The target is an antibiotic biosynthesis monooxygenase from Alphaproteobacteria, possibly a single domain of the full protein. Its binding site combines a polar helical surface with an adjoining loop.

Target sequence: MVFEIARLTIDPPRAAEFEAAVAQAESLFRADAGCTGFALQRVEEEAGGYQLVVGWTSIAAHNDVFRATQNFQDWRALAGPFFTEPPQVIHTSTVIGTVSIA

The binder is a 119-residue nanobody with this starting sequence: QVKLQESGGGLVQPGESLTLSCAVSVRIFGPDEMGWYRQAPGKQREMVASIEHFGITIYLDSVKGRFTVSRDNTKNTVKLQMNSLKPEDTAIYYCNAYLFTKRGFRNYWGQGTQVTVSS

Co-folded model of the target and the binder:
Amino acid sequence: MVFEIARLTIDPPRAAEFEAAVAQAESLFRADAGCTGFALQRVEEEAGGYQLVVGWTSIAAHNDVFRATQNFQDWRALAGPFFTEPPQVIHTSTVIGTVSIA
Amino acid sequence: QVKLQESGGGLVQPGESLTLSCAVSVRIFGPDEMGWYRQAPGKQREMVASIEHFGITIYLDSVKGRFTVSRDNTKNTVKLQMNSLKPEDTAIYYCNAYLFTKRGFRNYWGQGTQVTVSS
Repeated sequence: MVFEIARLTIDPPRAAEFEAAVAQAESLFRADAGCTGFALQRVEEEAGGYQLVVGWTSIAAHNDVFRATQNFQDWRALAGPFFTEPPQVIHTSTVIGTVSIA
Repeated sequence: QVKLQESGGGLVQPGESLTLSCAVSVRIFGPDEMGWYRQAPGKQREMVASIEHFGITIYLDSVKGRFTVSRDNTKNTVKLQMNSLKPEDTAIYYCNAYLFTKRGFRNYWGQGTQVTVSS
């Protein structure tokens, strides 16, 4: 199991609209069999900064399976208009401690 | 208005090769992701290959090692080299571009080009 960590940047006055779009997009991720959790976090130090955290069964479940689906394209259509720069994406595994998202 | 125009489709025998090309009507300045999707009769559209601005590529498992996506930023084109073609590769192939615009990132599609691999 891995976490997708996506740093997202939007124009701060559009924050409420963006958050509503991500809420609408949540089901697109959760419908995918490889998805194990979904969360959007606001970066407290940066107006318009967000971190999308998605649990995946593997990196391939995200990159090879989910990204090939219509749901991924629907996600890009919902959220893409808000981004002021491309998302920065890494994948992490928990080495020490416990992290759980649903 | 952004337009994507595919070319290079056609009818081939199993084991042969084709090169698809997609011309983008505007100069690409910023970060982007471009690629190819396909749709066979009675099936959902699926991603075949994508390439982002810095050259990182993603491929459908069934085409890995046979297909190669590339881009030429000076000509605003993306290409798909399809080698060792099989009847299962028969589909309409669509160019896709995810481009940064004044209104954020926007998703664009071509009209498609037919690839037929005879059995």

Numbering runs sequentially along each chain and follows no antibody scheme. All structures and effects on binding are computed estimates that have not been tested experimentally.

At the start, the binder's E33 in CDR1 forms a salt bridge with target R67, and I58 in CDR2 rests against target N63 and R67. In CDR3, Y98 lies against target R76, while F105 meets target G80 and the loop residues F83, E85 and P86. The framework also takes part, touching target D64, A68 and Q73.

Each candidate is made from the baseline, the best design so far, and compared with it.

## Candidate 1: I56T, Y98F, N107D

Think of I56T, Y98F and N107D together as a predicted upgrade to binding. In CDR3, D107 exchanges the asparagine's hydrogen bond to target Q73 for packing and a salt bridge with target R76. F98 sheds a hydroxyl but still lies against that arginine, and CDR2 position 56 has no steady contact either way. The new charge pair is a plausible explanation, though no substitution is isolated. All three enter the baseline.

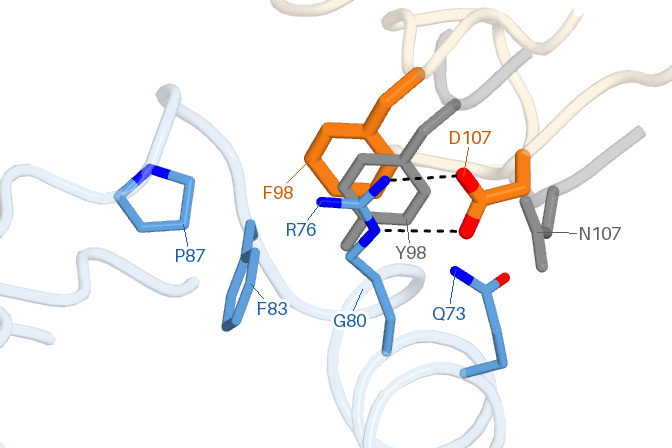
Y98F and N107D near target Q73, R76 and F83, with old side chains in gray, new ones in orange and target residues in blue. Here and below, any dashes link polar atoms that lie close in one sampled model; the text follows the consensus of the predictions, so the two can differ.

## Candidate 2: Y59H

The Y59H variant is expected to keep about the baseline's affinity. The CDR2 tyrosine only grazes target D64, and the smaller histidine ring makes no lasting contact, so there seems little to lose. The baseline retains Y59.

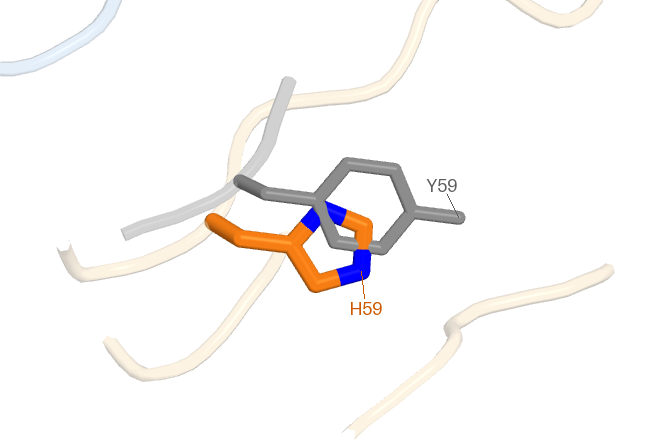
Y59H, with no target residue near enough to draw.

## Candidate 3: Y59E, G104S, F105T

In the models, Y59E, G104S and F105T appear to compromise binding severely. The variant finds no reliable placement on the target. In the baseline, F105 makes a backbone hydrogen bond to target G80 and covers G80, F83, E85 and P86, a surface that a small threonine would struggle to span. However, serine also restricts a flexible CDR3 glycine, and E59 puts an acid near target D64, so any of the three could contribute. None is kept.

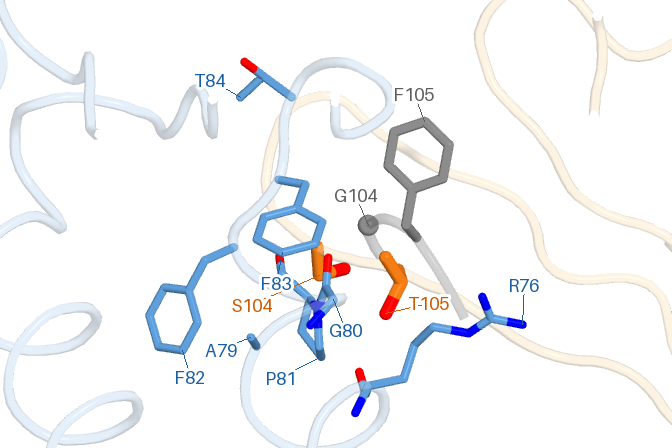
F105T and G104S overlaid on the baseline's pose, near target G80, P81, F83 and T84.

## Candidate 4: E33Q, F98D, G104V

Carrying E33Q, F98D and G104V, the binder is predicted to interact far more weakly than the baseline. Its position on the target becomes uncertain. Glutamine lacks the charge with which E33 now pairs with target R67 and R76, and aspartate removes the ring lying against R76. Valine may also strain CDR3 where G104 skims target G80, P81 and F83. These effects cannot be separated, and the set is dropped.

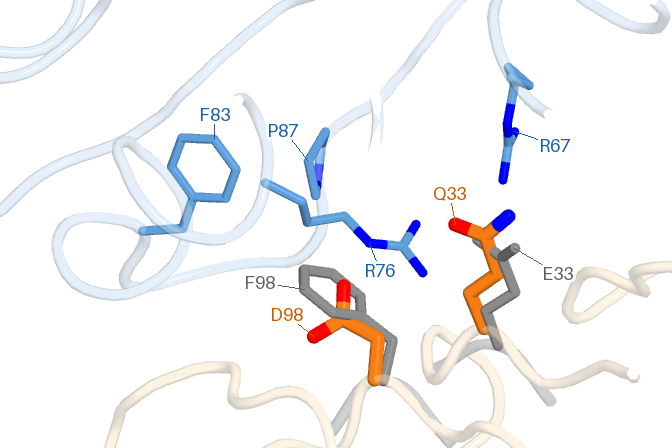
F98D and E33Q overlaid on the baseline's pose, near target R67, R76 and F83.

## Candidate 5: F100L

The F100L variant is predicted to associate with the target much more readily than the baseline. Locally, the CDR3 phenylalanine rests on target T84, whereas leucine only brushes F83 and T84.

The gains are in the framework: binder Q44 meets target Q70, the R45 backbone hydrogen-bonds to target Q73, and M47 reaches target R67, while W109 leaves Q73. The smaller side chain may let the whole nanobody settle differently against the helical surface. L100 joins the baseline.

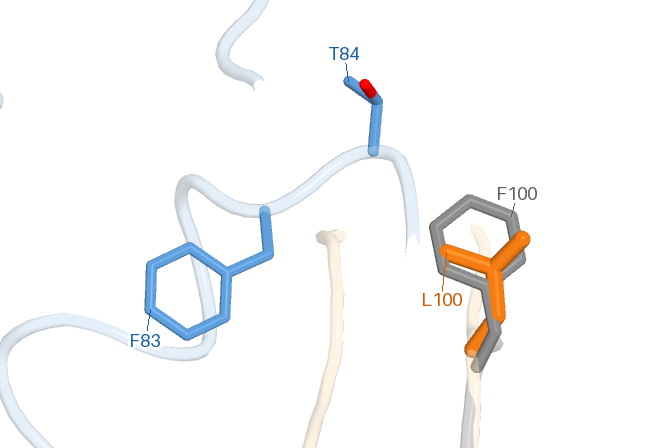
F100L beside target F83 and T84.

## Candidate 6: F98D, R103V, F105L

Together, F98D, R103V and F105L are strongly unfavorable for predicted binding. No dependable pose emerges. Two CDR3 rings disappear, one from target R76 and one from the surface between target G80 and P86, while R103 had only a marginal contact with target P81. The lost aromatic packing is a likely but unproven cause, and the baseline stands.

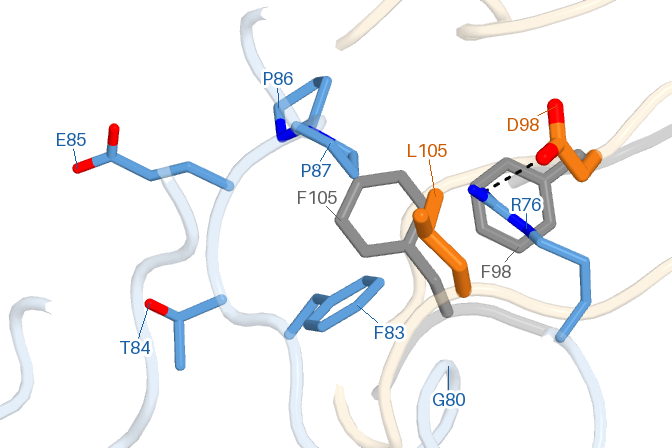
F105L and F98D near target R76, G80, F83, E85 and P86.

## Candidate 7: K102N

Think of K102N as a major downgrade to modeled binding. Neither lysine nor asparagine at this CDR3 position touches the target consistently, so local contacts offer no explanation. Elsewhere, binder Q44 leaves target Q70, R45 and M47 lose backbone hydrogen bonds to target Q73 and A68, and W109 returns to Q73. A change in loop shape might be unseating the framework. K102 stays.

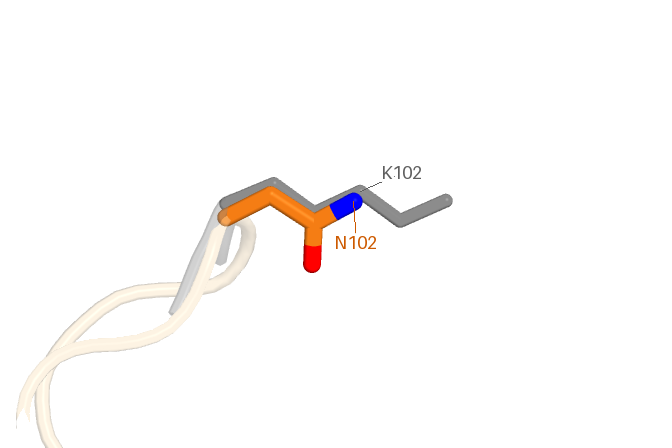
K102N, with no target residue within drawing range.

## Candidate 8: D32K, Y59L, F105W

The variant with D32K, Y59L and F105W is expected to lose much of its affinity. It cannot be placed with confidence. Lysine reverses the charge of a CDR1 residue resting on target P86, leucine replaces a ring at the edge of target D64, and tryptophan may be too bulky for the surface F105 occupies. No single substitution can be blamed, and all are discarded.

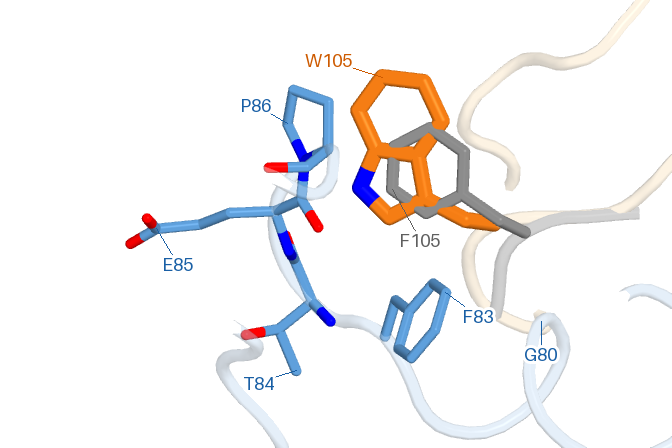
F105W beside target G80, F83, T84, E85 and P86.

## Candidate 9: I58F

By calculation, I58F appears to boost binding. In the current baseline, this CDR2 isoleucine contacts only target N63. Phenylalanine reaches both N63 and R67, while binder M47 gives up its own contact with R67. A flat aromatic face suits amide and guanidinium groups, which may explain the gain. F58 is carried forward.

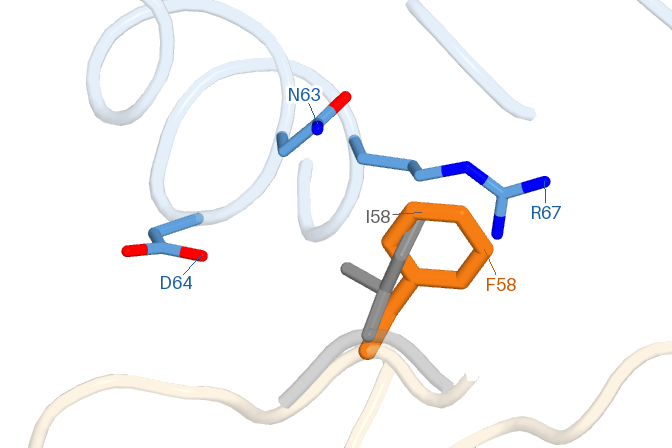
I58F beside target N63, D64 and R67.

## Candidate 10: F58L

With F58L, the computed interaction is far weaker than the baseline's. Leucine keeps target N63 but loses R67. Binder Q44 and R45 also release target Q70 and Q73, and W109 moves back onto Q73. Hydrophobic character alone seems insufficient at position 58, and F58 remains.

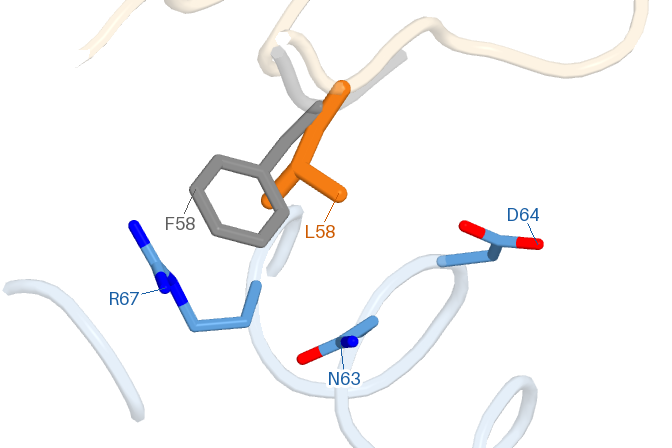
F58L near target N63, D64 and R67.

## Candidate 11: R106H

The R106H variant should, by prediction, associate about as readily as the baseline. Both CDR3 side chains rest on target P81, which suggests that this contact needs some surface to pack with but no full positive charge. R106 is retained.

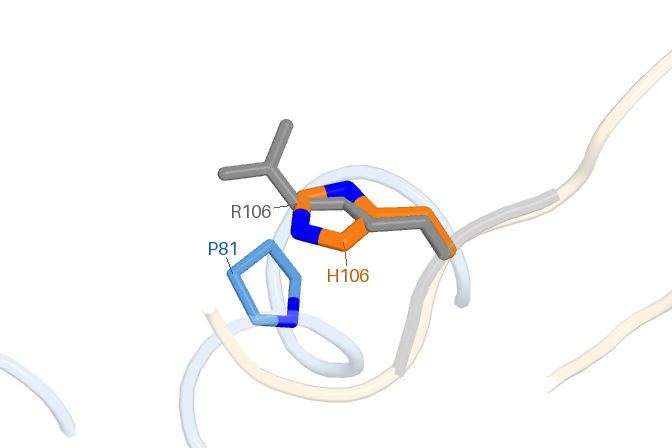
R106H next to target P81.

## Candidate 12: H53L

H53L is roughly neutral for predicted binding. This CDR2 position makes no persistent target contact as histidine or leucine, so the added hydrophobic surface apparently finds no partner. The baseline is unchanged.

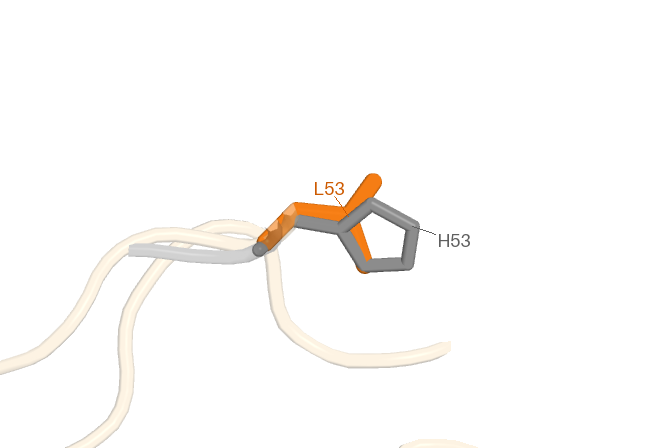
H53L, with no target residue close enough to show.

## Candidate 13: F58W

Think of F58W as a steep predicted downgrade. Tryptophan still lies against target R67, but trades packing on N63 for a hydrogen bond to its backbone. Binder M47 regains R67, and P31 replaces D32 against target P86. The larger ring may shift the fit, although these contacts do not clearly account for so large a loss. F58 stays.

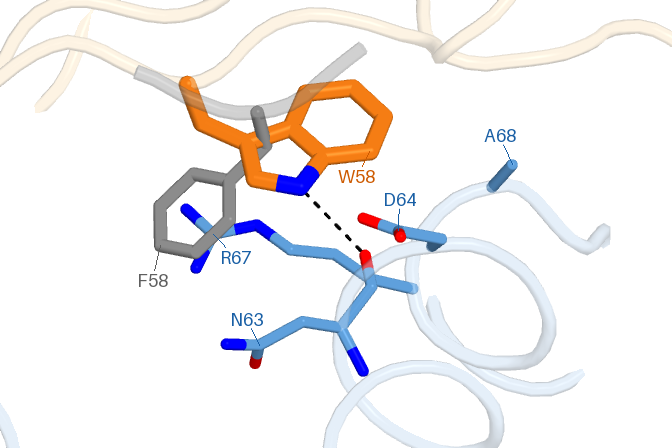
F58W among target N63, D64, R67 and A68.

## Candidate 14: D32Y, E52S, Y59G

The variant combining D32Y, E52S and Y59G is predicted to lose a great deal of affinity. Y32 no longer rests on target P86, and S52 in CDR2 loses the glutamate's faint contact with target R67. G59 gains a backbone hydrogen bond to target D64 and binder M47 reaches R67, but Q44 leaves target Q70 and the R45 backbone releases Q73. The cause cannot be assigned to one substitution, and none is adopted.

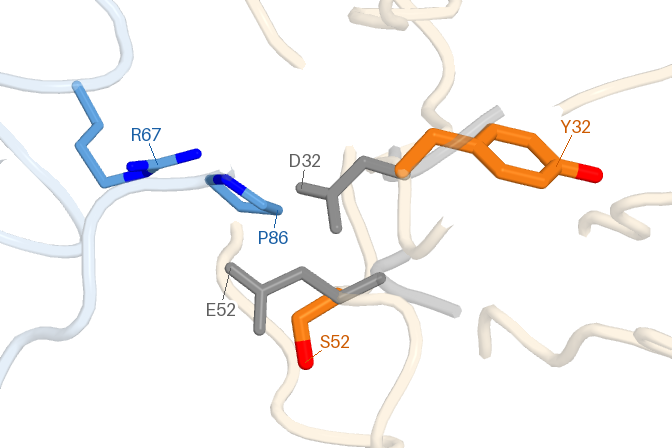
D32Y and E52S with target R67 and P86.

## Candidate 15: T101R

In the models, T101R appears to be neutral. Neither side chain at this CDR3 position engages the target steadily. Binder K64 gains packing against target D64, with no evident benefit overall. T101 is kept.

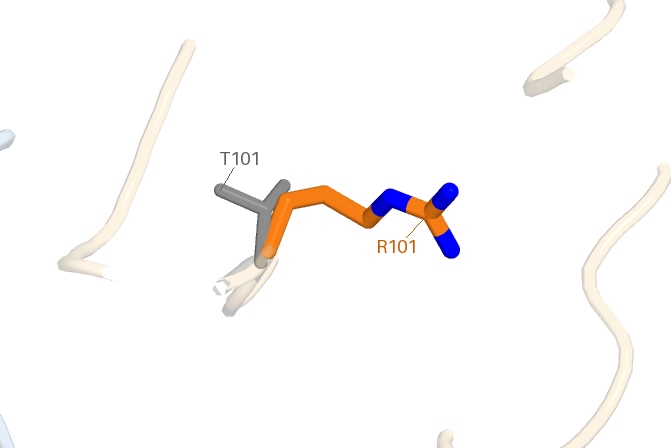
T101R, with no target residue near enough to appear.

## Candidate 16: Y59W

Carrying Y59W, the binder forms a modeled interaction that roughly matches the baseline's. Tryptophan grazes target D64 just as tyrosine does. Together with the histidine result, this suggests that ring size matters little here. Y59 remains.

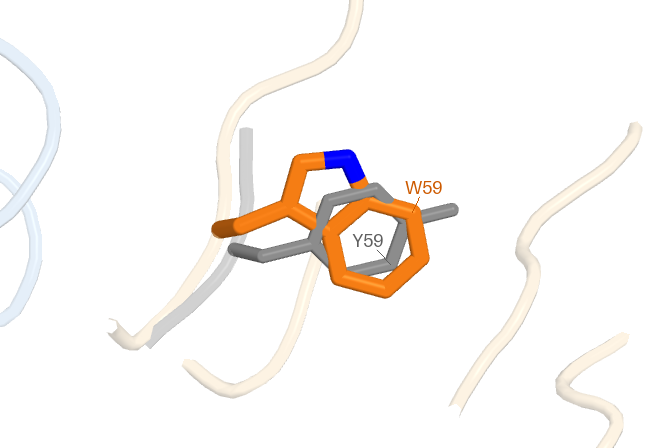
Y59W, with no target residue in drawing range.

## Candidate 17: F58R

The F58R variant is expected to associate far less readily than the baseline. Arginine preserves packing on target N63 and R67 and adds a hydrogen bond to N63, but it sets a positive charge beside R67. Binder Q44 and R45 lose target Q70 and Q73, although Y37 gains a hydrogen bond to Q73. Repulsion plausibly outweighs the new bonds, and F58 is retained.

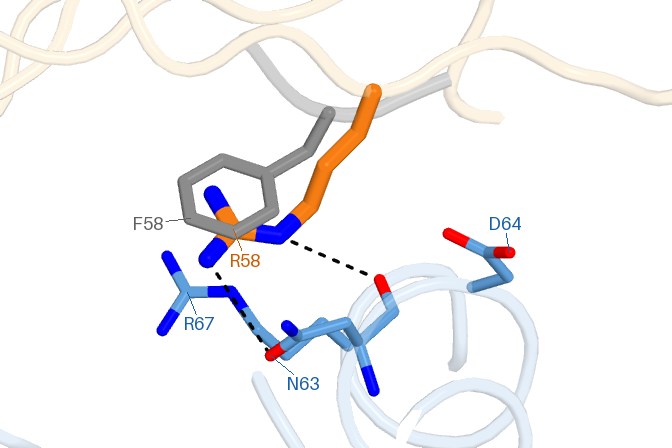
F58R alongside target N63, D64 and R67.

## Candidate 18: Y59L

Y59L is highly unfavorable for computed binding. Leucine brushes target D64 much as tyrosine does, so the contacts do not explain the loss. Since histidine and tryptophan are tolerated, a ring here may support the nanobody's own structure. The baseline keeps Y59.

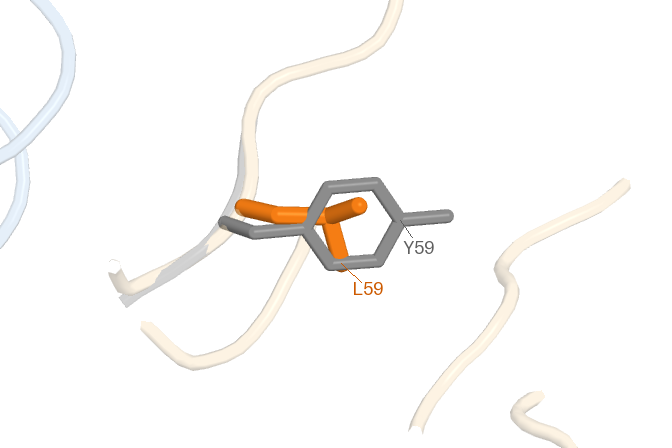
Y59L, with no target residue close enough to draw.

## The resulting design

The best design is candidate 9, which carries I56T, I58F, Y98F, F100L and N107D. It is predicted to bind far better than the starting nanobody, with a confidently modeled interface.

Final sequence: QVKLQESGGGLVQPGESLTLSCAVSVRIFGPDEMGWYRQAPGKQREMVASIEHFGTTFYLDSVKGRFTVSRDNTKNTVKLQMNSLKPEDTAIYYCNAFLLTKRGFRDYWGQGTQVTVSS

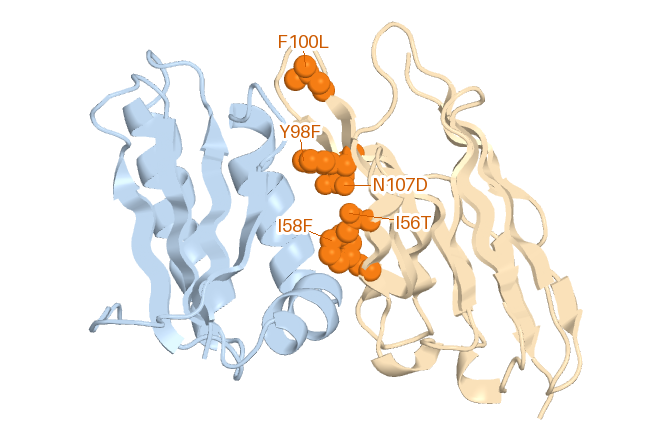
The whole final complex, with the target in pale blue, the binder in pale orange and side chains that differ from the start as orange spheres.

## What this target wants

The predictions favor acids and aromatic rings around the target's two interface arginines. Binder E33 pairs with R67 and R76, D107 pairs with R76, and F98 lies against R76, though none of these is tested alone. At binder position 58, against target N63 and R67, phenylalanine is preferred: isoleucine does worse, and leucine, tryptophan and arginine far worse.

Along the target's loop, the models favor leucine over phenylalanine at binder position 100. They also support keeping F105 across target G80, F83, E85 and P86, with the caveat that its replacements always come with other substitutions.

The framework contributes through Q44 on target Q70, R45 on Q73, M47 on A68 and K64 on D64. Loss of the Q44 and R45 contacts accompanies several large predicted declines.

Binder positions 53, 101 and 106 tolerate the substitutions tried, but having little target contact does not make a position free to change. The predictions favor keeping K102 and a ring at position 59, and avoiding a positive charge at position 58, beside target R67.